# A helical minibinder against a DUF6505 family protein

The surface covered by the binder belongs to a DUF6505 family protein from Thalassobaculum sp. Helices contribute aromatic and acidic side chains, loops offer prolines, glycines and exposed backbone, and a short stretch of strand runs along one edge. The 63-residue binder lays its first helix across this surface, with its second helix touching the neighboring loops.

Target sequence: MKLPRVVRFDDSDSRVFEIAAEDGEWAVPGGFEFSQDSAETLVGKRRQAFANGFLGLASFGRSTFVAVASADDTVRRRLVEILADHFVDRYGAPDREAALPVAEDEVAFAADLCAEYEPGTTLAVTREIGPGGLREAFRRIAAAEPGAAQSIWSMFDEDGAFR

Starting binder sequence: RPLDTDNPYDLALAIFLLKFTIHGLQRRRSRSEGDGEIVEEIDRQREAFSALYAELVEKRRRR

Computed backbone of the complex, before any changes:
């Protein structure tokens, strides 16, 4: 199976997000954080995490980019347990038993996202507020050329949407 | 079986599951443009979330 893994092309995530994920940690899309948000509640660095951020599962920080990586069932099960504990700690799950099926679904979604891509493929996300709140889309990013860090950001507008 | 929001466990569970039900509907909407029934369902569930969350806050204030 394949799952997303944080990739950092430079240090911009540390300036853009309140907490940046570390290079190489496993990730999920993490849109569930924003299910109750509106344009009014999405301000500052929270807005950027909403617009373009994947959720790292070691730091629980955000990353603009992930790479598709091979993962075995041992990794998958560990990530499910880490995310279930996070749901108990931060998302009001009453216990692990309640959190585990939801964490399994989130890791499964991340695997489904990666299923059509070769390992090493870079992915990005954009989110916007529309009717019913959150909308999200994922896109493959062409491999960056040396010295292309500035052009990576050129594919987003000032609101974080894909150009 | 219906959850009993007078039970603290059931209230916490209902709020938690509802957040992820809402997110699941938002994901489906993201793939299915122009479906007004999904949007109406999302809005109903977000209102239900707000009501349950307000109940949680009120119970904590009463202790």
């Amino acid at each position: 199976m394949k799952l997303p893994r944080v990739v950092r092309f430079d240090d911009s995530d540390s300036r853009v997000f309140e907490i940046a994920a570390e290079d190489g940690e496993w990730a999920v899309p993490g849109g569930f954080e924003f299910s109750q948000d509106s344009a009014e509640t999405l301000v500052g660095k929270r807005r950027q995490a909403f617009a373009n951020g994947f959720l790292g599962l070691a730091s629980f920080g955000r990353s603009t980019f992930v790479a598709v990586a091979s993962a075995d069932d041992t990794v998958r099960r560990r990530l499910v347990e880490i995310l279930a504990d996070h749901f108990v700690d931060r998302y009001g799950a009453p216990d692990r038993e309640a959190a585990l099926p939801v964490a399994e679904d989130e890791v499964a979604f991340a695997a489904d996202l990666c299923a059509e891509y070769e390992p090493g493929t870079t992915l990005a996300v954009t989110r916007e507020i529309g009717p019913g709140g959150l909308r999200e889309a994922f896109r493959r990013i062409a491999a960056a050329e040396p010295g292309a860090a500035q052009s990576i950001w050129s594919m987003f507008d000032e609101d974080g949407a894909f150009r | 079986r219906p959850l009993d929001t007078d039970n603290p466990y059931d209230l916490a569970l209902a709020i938690f599951l509802l957040k992820f039900t809402i997110h699941g509907l938002q994901r489906r909407r993201s793939r299915s443009e122009g479906d007004g029934e999904i949007v109406e369902e999302i809005d109903r569930q977000r209102e239900a979330f707000s009501a349950l969350y307000a109940e949680l806050v009120e119970k904590r204030r009463r202790r």

Every effect described here comes from a computed assessment of a modelled complex, so neither structures nor outcomes are measured. Mutations are always in the binder, and each variant is built on the running best and compared with it.

## The pocket beside the target's Phe87

The first variant combines F20L and I42K. In the first helix, Phe20 lies against the target's Phe32, Phe87, Val102 and Glu106; in the second, Ile42 rests on the target's Gly132. The variant is a much poorer predicted binder. Leu20 keeps the hydrophobic partners, trading Glu106 for Tyr91, while Lys42 makes no lasting contact. The binder's Lys19 and Gln26 also lose hydrogen bonds to the target's Ser35. A smaller side chain at 20 may let the helix shift, but the lysine could equally be responsible.

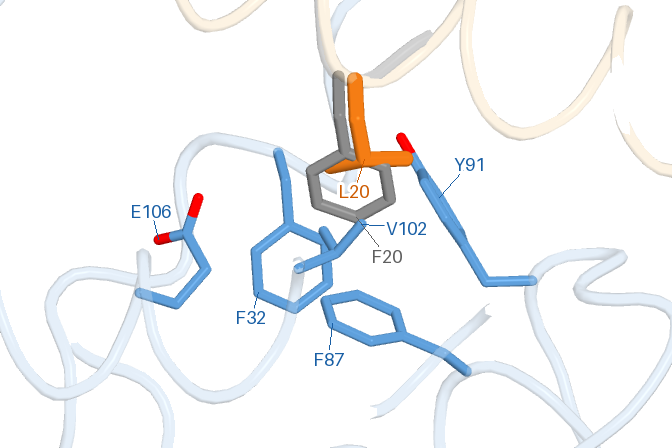
F20L beside the target's Phe32, Phe87, Tyr91, Val102 and Glu106, with the old side chain gray, the new one orange and target residues blue. Throughout, dashed lines are the polar contacts of just the one model drawn; only those that persist from model to model count as bonds in the text.

F16A comes with S50A. Phe16 sits in a pocket formed by the target's Phe87, Tyr91, Gly92, Ala93, Ala99 and Val102, whereas Ser50 makes no stable contact. The pair ranks far lower, and the binder can no longer be placed reliably. A methyl group would leave most of the pocket empty, making position 16 the likelier cause.

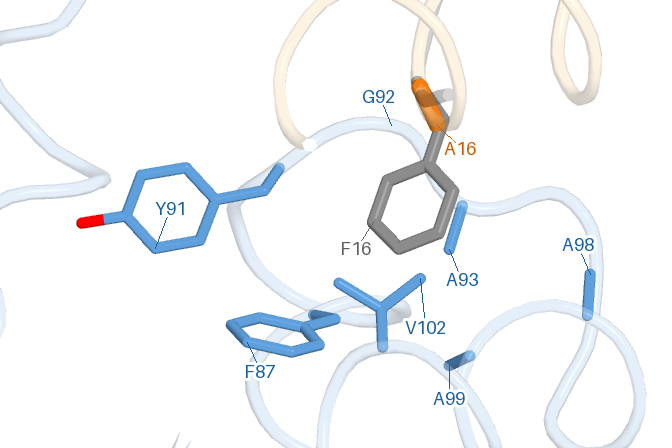
F16A with the target's Phe87, Tyr91, Ala99 and Val102.

The next variant carries F16L, R27T, R29K and E33K. Besides the pocket residue Phe16, it replaces Arg27, which forms salt bridges with the target's Glu106 and Glu136, and Arg29, which hydrogen-bonds to the backbone of the target's Pro131. The binder's Glu33 only grazes the target's Arg135. This set is predicted to be severely damaging, and its binding geometry is uncertain. Losing both the aromatic ring and the salt bridges is a plausible explanation, though their shares cannot be separated.

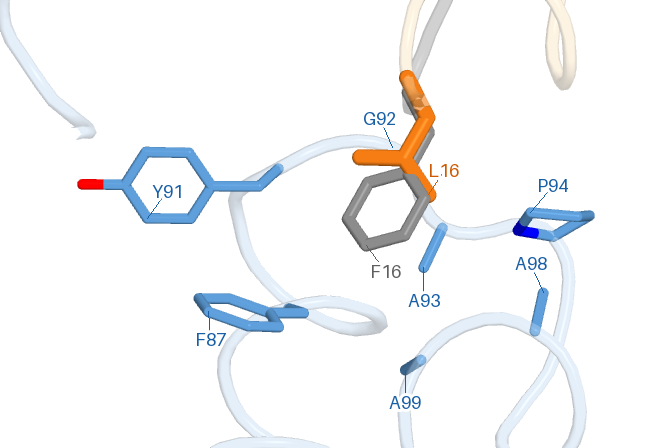
F16L, laid onto the earlier design's pose, with the target's Phe87, Tyr91, Pro94 and Ala99.

F16Y adds a hydroxyl to the ring in the pocket, and R31N replaces an arginine that brushes the target's Phe109. Together they score below the running best. Tyr16 stays in the pocket and hydrogen-bonds to the backbone of the target's Ala98, but it loses Tyr91; Asn31 has no regular partner. Accommodating the hydroxyl may displace the ring, at a cost that the new bond does not repay.

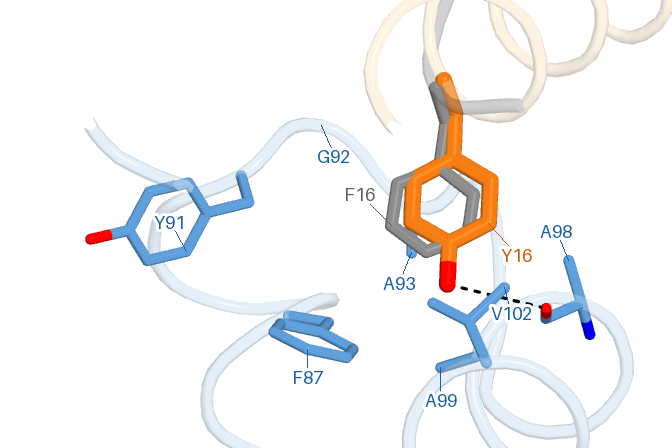
F16Y with the target's Phe87, Tyr91, Ala98 and Val102.

## Along the binder's first helix

H23K is paired with V39F. His23 leans on the target's Gly31 and Phe32 and hydrogen-bonds to the Phe32 backbone, while Val39, in the second helix, touches the target's Pro131. The variant ranks far lower. Lys23 gains a salt bridge to the target's Glu136 but gives up the backbone bond, and Phe39 loses hold of the proline. The binder's Phe16 also parts from the target's Tyr91, suggesting that added charge pairing cannot make up for a disturbed fit.

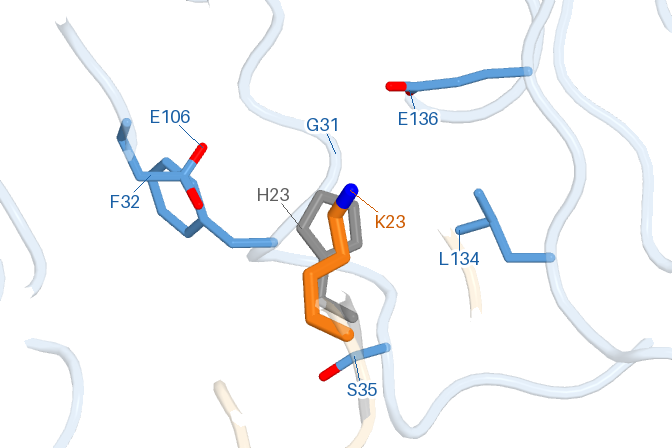
H23K with the target's Gly31, Phe32, Glu106 and Glu136.

F16G removes the pocket side chain altogether, and F49W enlarges a second-helix ring that lies against the target's Gln36. The result is a far poorer predicted binder with no dependable placement. Glycine would leave a cavity and tends to destabilize helices, which could account for the result whatever the tryptophan does.

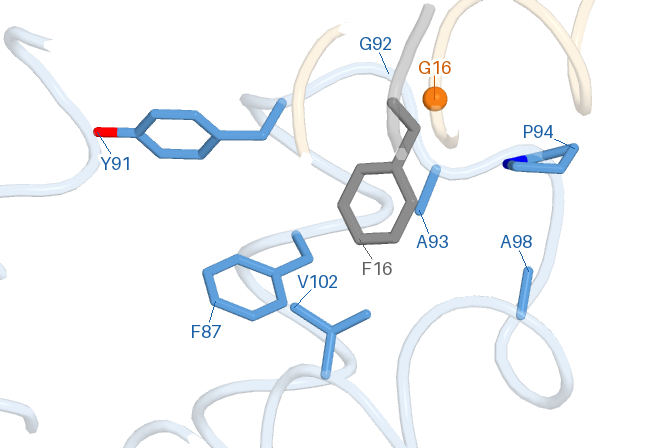
F16G, laid onto the earlier design's pose, with the target's Phe87, Tyr91, Pro94 and Val102.

At the end of the first helix, S30R and R31K alter a serine that hydrogen-bonds to the backbone of the target's Glu136 and the arginine near the target's Phe109. Both are predicted to be tolerated, with essentially no change, and the starting design remains the running best. Neither new side chain holds a contact, so the serine's bond appears dispensable, perhaps because it is exposed to water.

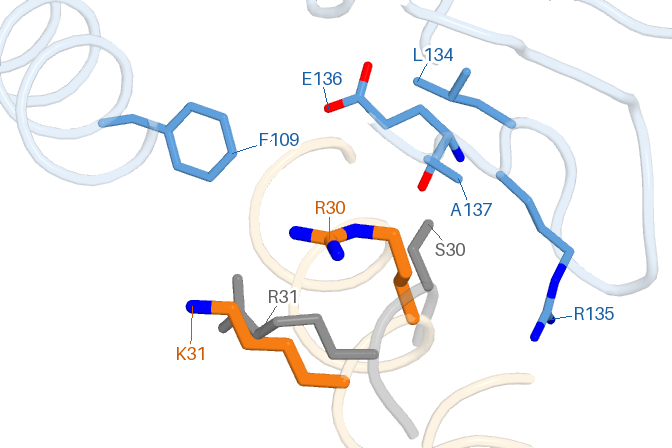
S30R and R31K near the target's Phe109, Arg135 and Glu136.

Another variant joins F16L to L17I, Q26R and V39T. Next to the pocket residue Phe16, Leu17 skims the target's Val102. Gln26 hydrogen-bonds to the backbone of the target's Ser35 and Gly132, and Val39 touches the target's Pro131. The combination scores far below the running best, and the model finds no convincing arrangement. Leucine may be a poor substitute for a flat ring, and arginine may be too long for the glutamine's site, but neither is tested alone.

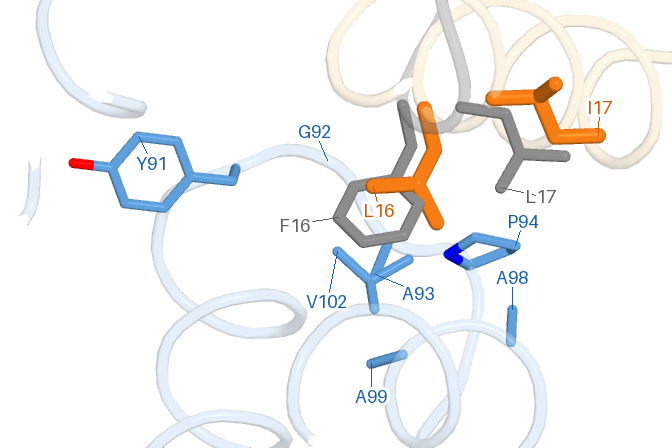
F16L and L17I with the target's Tyr91, Pro94, Ala99 and Val102.

## Around the target's Phe32, Ser35 and Gln36

K19Y is introduced with E55L. Lys19 lies along the target's Tyr91 and hydrogen-bonds to the target's Ser35 and Phe32 backbone; Glu55 has no lasting contact. This variant is a better predicted binder and becomes the running best. Tyr19 hydrogen-bonds to the backbone of the target's Phe32 and Glu33, and fits against Phe32, Ser35, Gln36 and Tyr91. The binder's His23 switches its hydrogen bond to the target's Glu106. Since Leu55 stays out of the interface, tyrosine is the probable source of the gain, offering a broad, rigid surface with a polar tip.

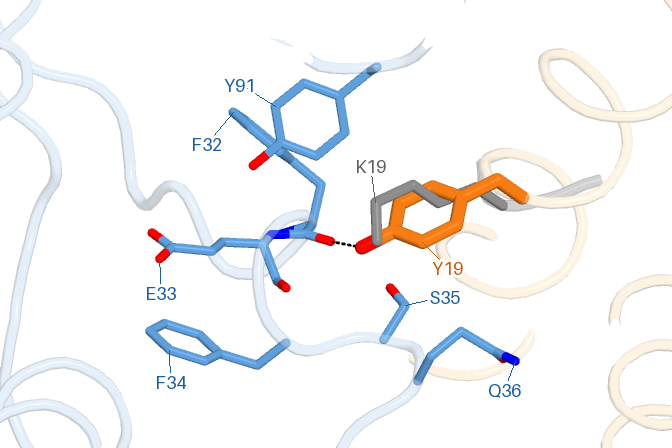
K19Y with the target's Phe32, Glu33, Ser35, Gln36 and Tyr91.

H23D and V39N follow, replacing the histidine now bonded to the target's Glu106 and the valine on the target's Pro131. They are predicted to be damaging. Asp23 puts negative charge close to Glu106, Asn39 only grazes the target's Gly132, and the binder's Gln26 lets go of the target's Ser35. Repulsion may contribute, although the poor result with lysine hints that position 23 depends on shape as well as charge.

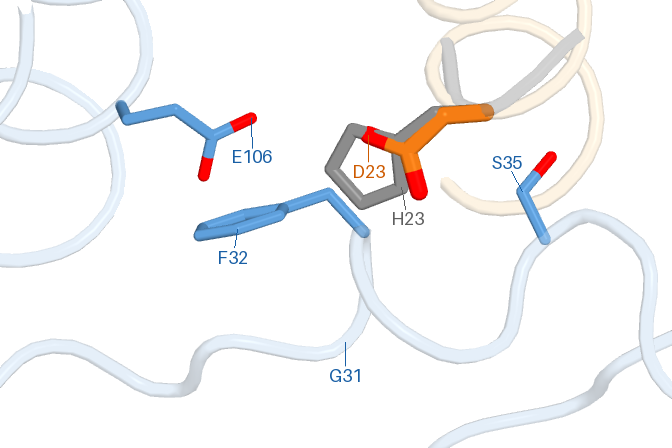
H23D with the target's Gly31, Phe32, Ser35 and Glu106.

E33P changes the binder's loop glutamate, in faint contact with the target's Arg135, while F49Y adds a hydroxyl to the ring on the target's Gln36. The variant ranks higher, and both mutations are carried forward. Tyr49 keeps the same partner, Pro33 has no regular one in this model, and the binder's His23 moves its bond to the target's Ser35. The contacts do not explain the gain; proline may stiffen the loop between the helices.

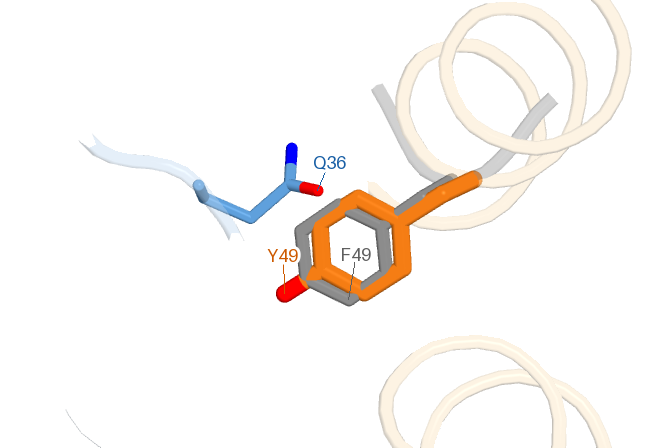
F49Y beside the target's Gln36.

## The target's loops at Pro94 and Pro131

Y9V, F16T, R27H and R29Q span the first helix. Tyr9 covers the target's Pro94 and hydrogen-bonds to the target's Asp95, and Phe16 fills the pocket. Arg27 and Arg29 engage the target's Glu106 and Pro131, respectively. The variant is a much poorer predicted binder, and its position on the target is unresolved. Small, branched threonine is unlikely to fill the pocket, but too many contacts change to blame it alone.

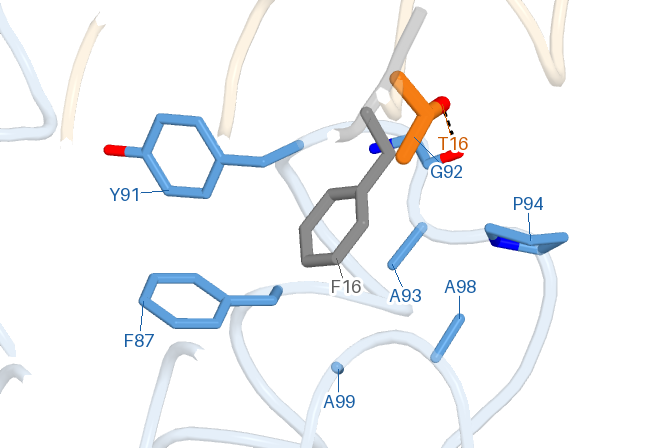
F16T with the target's Phe87, Tyr91, Pro94 and Ala99.

Y9R and F20W arrive with I42H and R46H. Tyr9 sits on the target's Pro94 and Asp95, and Phe20 among the target's Phe32, Phe87, Tyr91 and Val102. Ile42 touches the target's Gly132, and Arg46 hydrogen-bonds to the backbone of the target's Ser35 and Asp37. The variant ranks lower. Arg9 forms a salt bridge with Asp95 but leaves the proline, and Trp20 trades Tyr91 for Glu106. His42 loses contact, while His46 bonds to Gly132 instead. The new interactions seem not to offset the lost packing and backbone bonds.

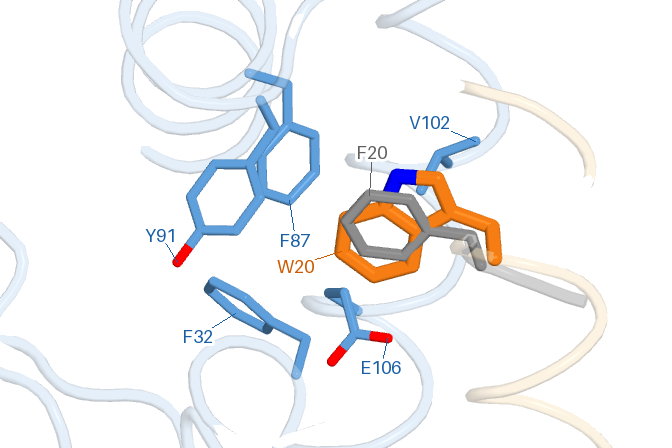
F20W with the target's Phe32, Phe87, Tyr91, Val102 and Glu106.

R29Y is accompanied by Q45V, E47A and L56Q, at second-helix positions with no stable contact. Arg29 bonds to the backbone of the target's Pro131 but also lies against the target's Arg135, a like charge. The set is predicted to be advantageous and becomes the running best. Tyr29 rests on Pro131, and the binder's His23 regains its bond to the target's Glu106. Exchanging repulsion for ring-on-proline packing is a reasonable explanation, though the other mutations could act through the binder's fold.

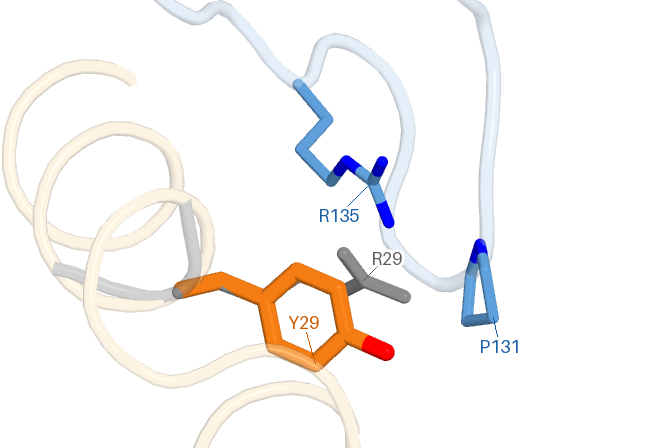
R29Y with the target's Pro131 and Arg135.

Y9V and F16L appear together with Q26N and R46M. Tyr9 covers the target's Pro94, Phe16 occupies the pocket, and both Gln26 and Arg46 hydrogen-bond to the backbone of the target's Ser35 and Gly132. This variant scores far below the running best and yields no trustworthy complex. Asparagine is shorter than glutamine and methionine cannot donate side-chain hydrogen bonds, so polar and aromatic contacts probably suffer together.

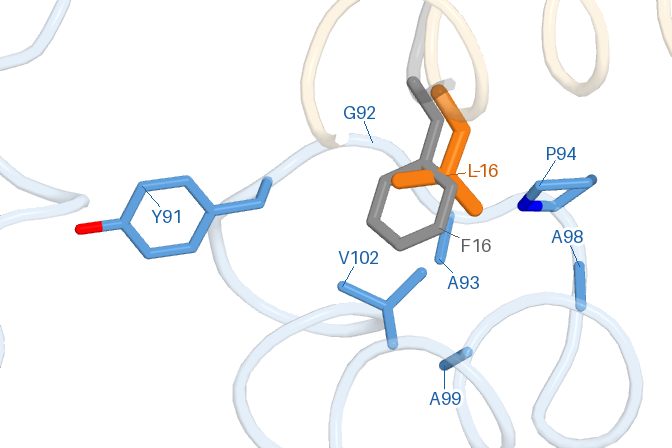
F16L, laid onto the earlier design's pose, with the target's Tyr91, Pro94, Ala99 and Val102.

## The second helix and the rim of the interface

A12Y, S30K, R46L and Y49T involve both helices. Ala12 lightly meets the target's Gly92 and Pro94, and Ser30 bonds to the target's Glu136 backbone. Arg46 bonds to the target's Ser35, Gln36 and Gly132, and Tyr49 lies on Gln36. The mutations are predicted to be strongly damaging. Tyr12 contacts Pro94 and Lys30 contacts Glu136, but Leu46 and Thr49 hardly reach Gln36. The second helix's loosened grip is the most evident candidate, although crowding by Tyr12 cannot be excluded.

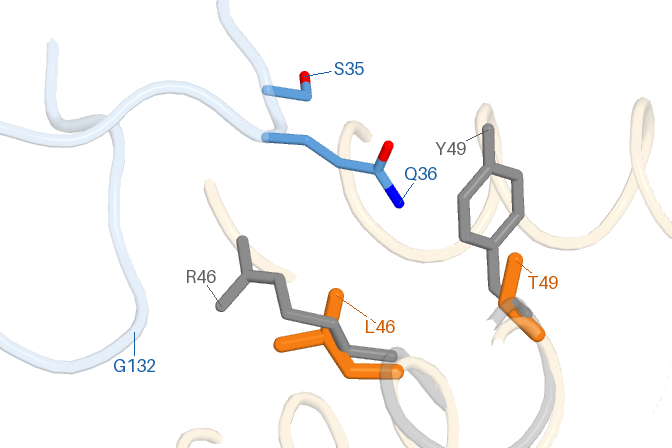
R46L and Y49T with the target's Ser35, Gln36 and Gly132.

R28K and A48E change residues that have no persistent target partner. The variant ranks level with the running best and is not carried forward. The new side chains also stay clear of the target, and an added salt bridge from the binder's Arg27 to the target's Glu136 brings no evident benefit.

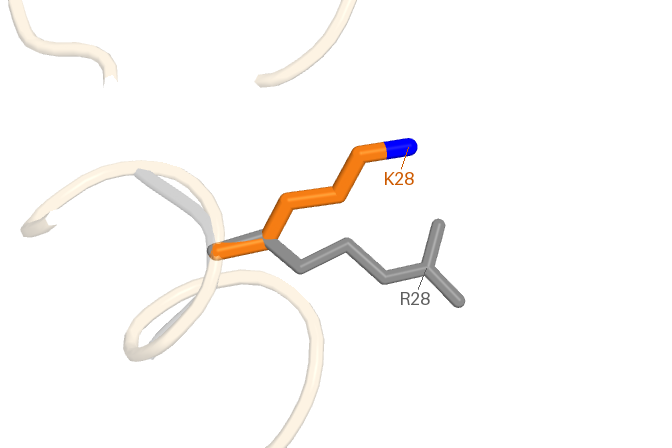
R28K, with no target residue close enough to be drawn.

R27V and S30E alter the charged rim. Arg27 pairs with the target's Glu106 and lies against the target's Phe109, while Ser30 bonds to the target's Glu136 backbone. The variant is a poorer predicted binder. Val27 keeps Phe109 but loses the salt bridge, and Glu30 forms one with the target's Arg135. Because the serine's bond was dispensable earlier, losing Arg27 is the likelier cause, though glutamate may also be unwelcome near the acidic Glu136.

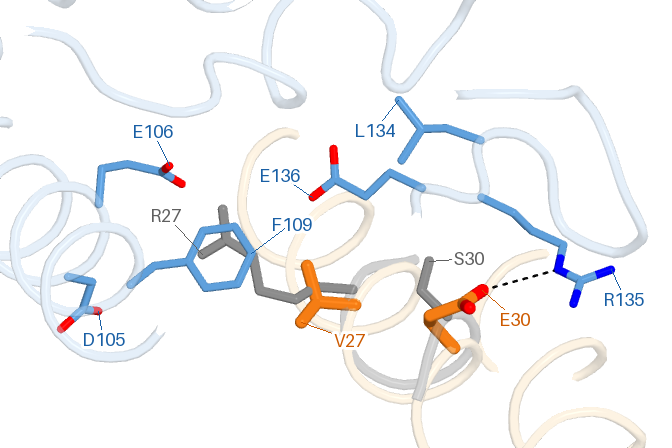
R27V and S30E with the target's Glu106, Phe109, Arg135 and Glu136.

## What the target asks of a binder

The best design overall carries K19Y, R29Y, E33P, Q45V, E47A, F49Y, E55L and L56Q. It ranks far higher than the starting design, and its interface is predicted with confidence.

Final binder sequence: RPLDTDNPYDLALAIFLLYFTIHGLQRRYSRSPGDGEIVEEIDRVRAAYSALYALQVEKRRRR

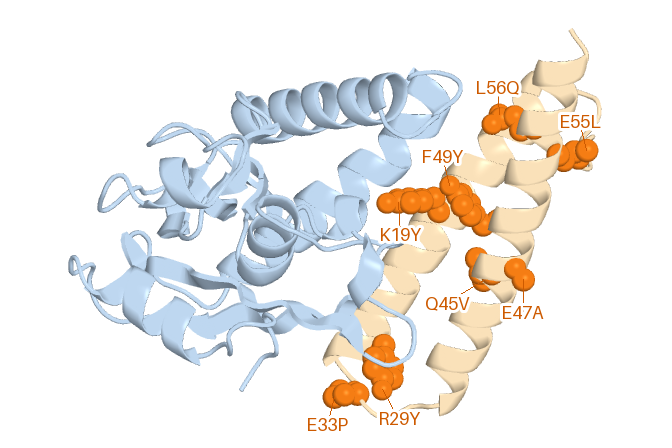
The whole final complex, with the target pale blue, the binder pale orange and side chains that differ from the start shown as orange spheres.

Every variant changes several residues, so the preferences at individual positions are inferences. The predictions favor an aromatic face on the binder's first helix, centered on Phe16 in the pocket beside the target's Phe87 and Tyr91, with Phe20 alongside. They favor tyrosine at 19, where it combines packing with backbone hydrogen bonds, and at 9 and 29, over the target's prolines.

Around these rings, the predictions favor polar side chains of the right reach: His23 and Arg27 toward the target's Glu106, and Gln26 and Arg46 toward the backbone of the target's Ser35 and Gly132. The second helix fares best with hydrophobic Val39 and Ile42 and a ring at 49, while positions 28, 30, 31 and 48 accept some variation.

The predictions disfavor anything smaller than phenylalanine at 16, like charges facing the target's Glu106 or Arg135, and new salt bridges gained at the expense of close packing or backbone hydrogen bonds.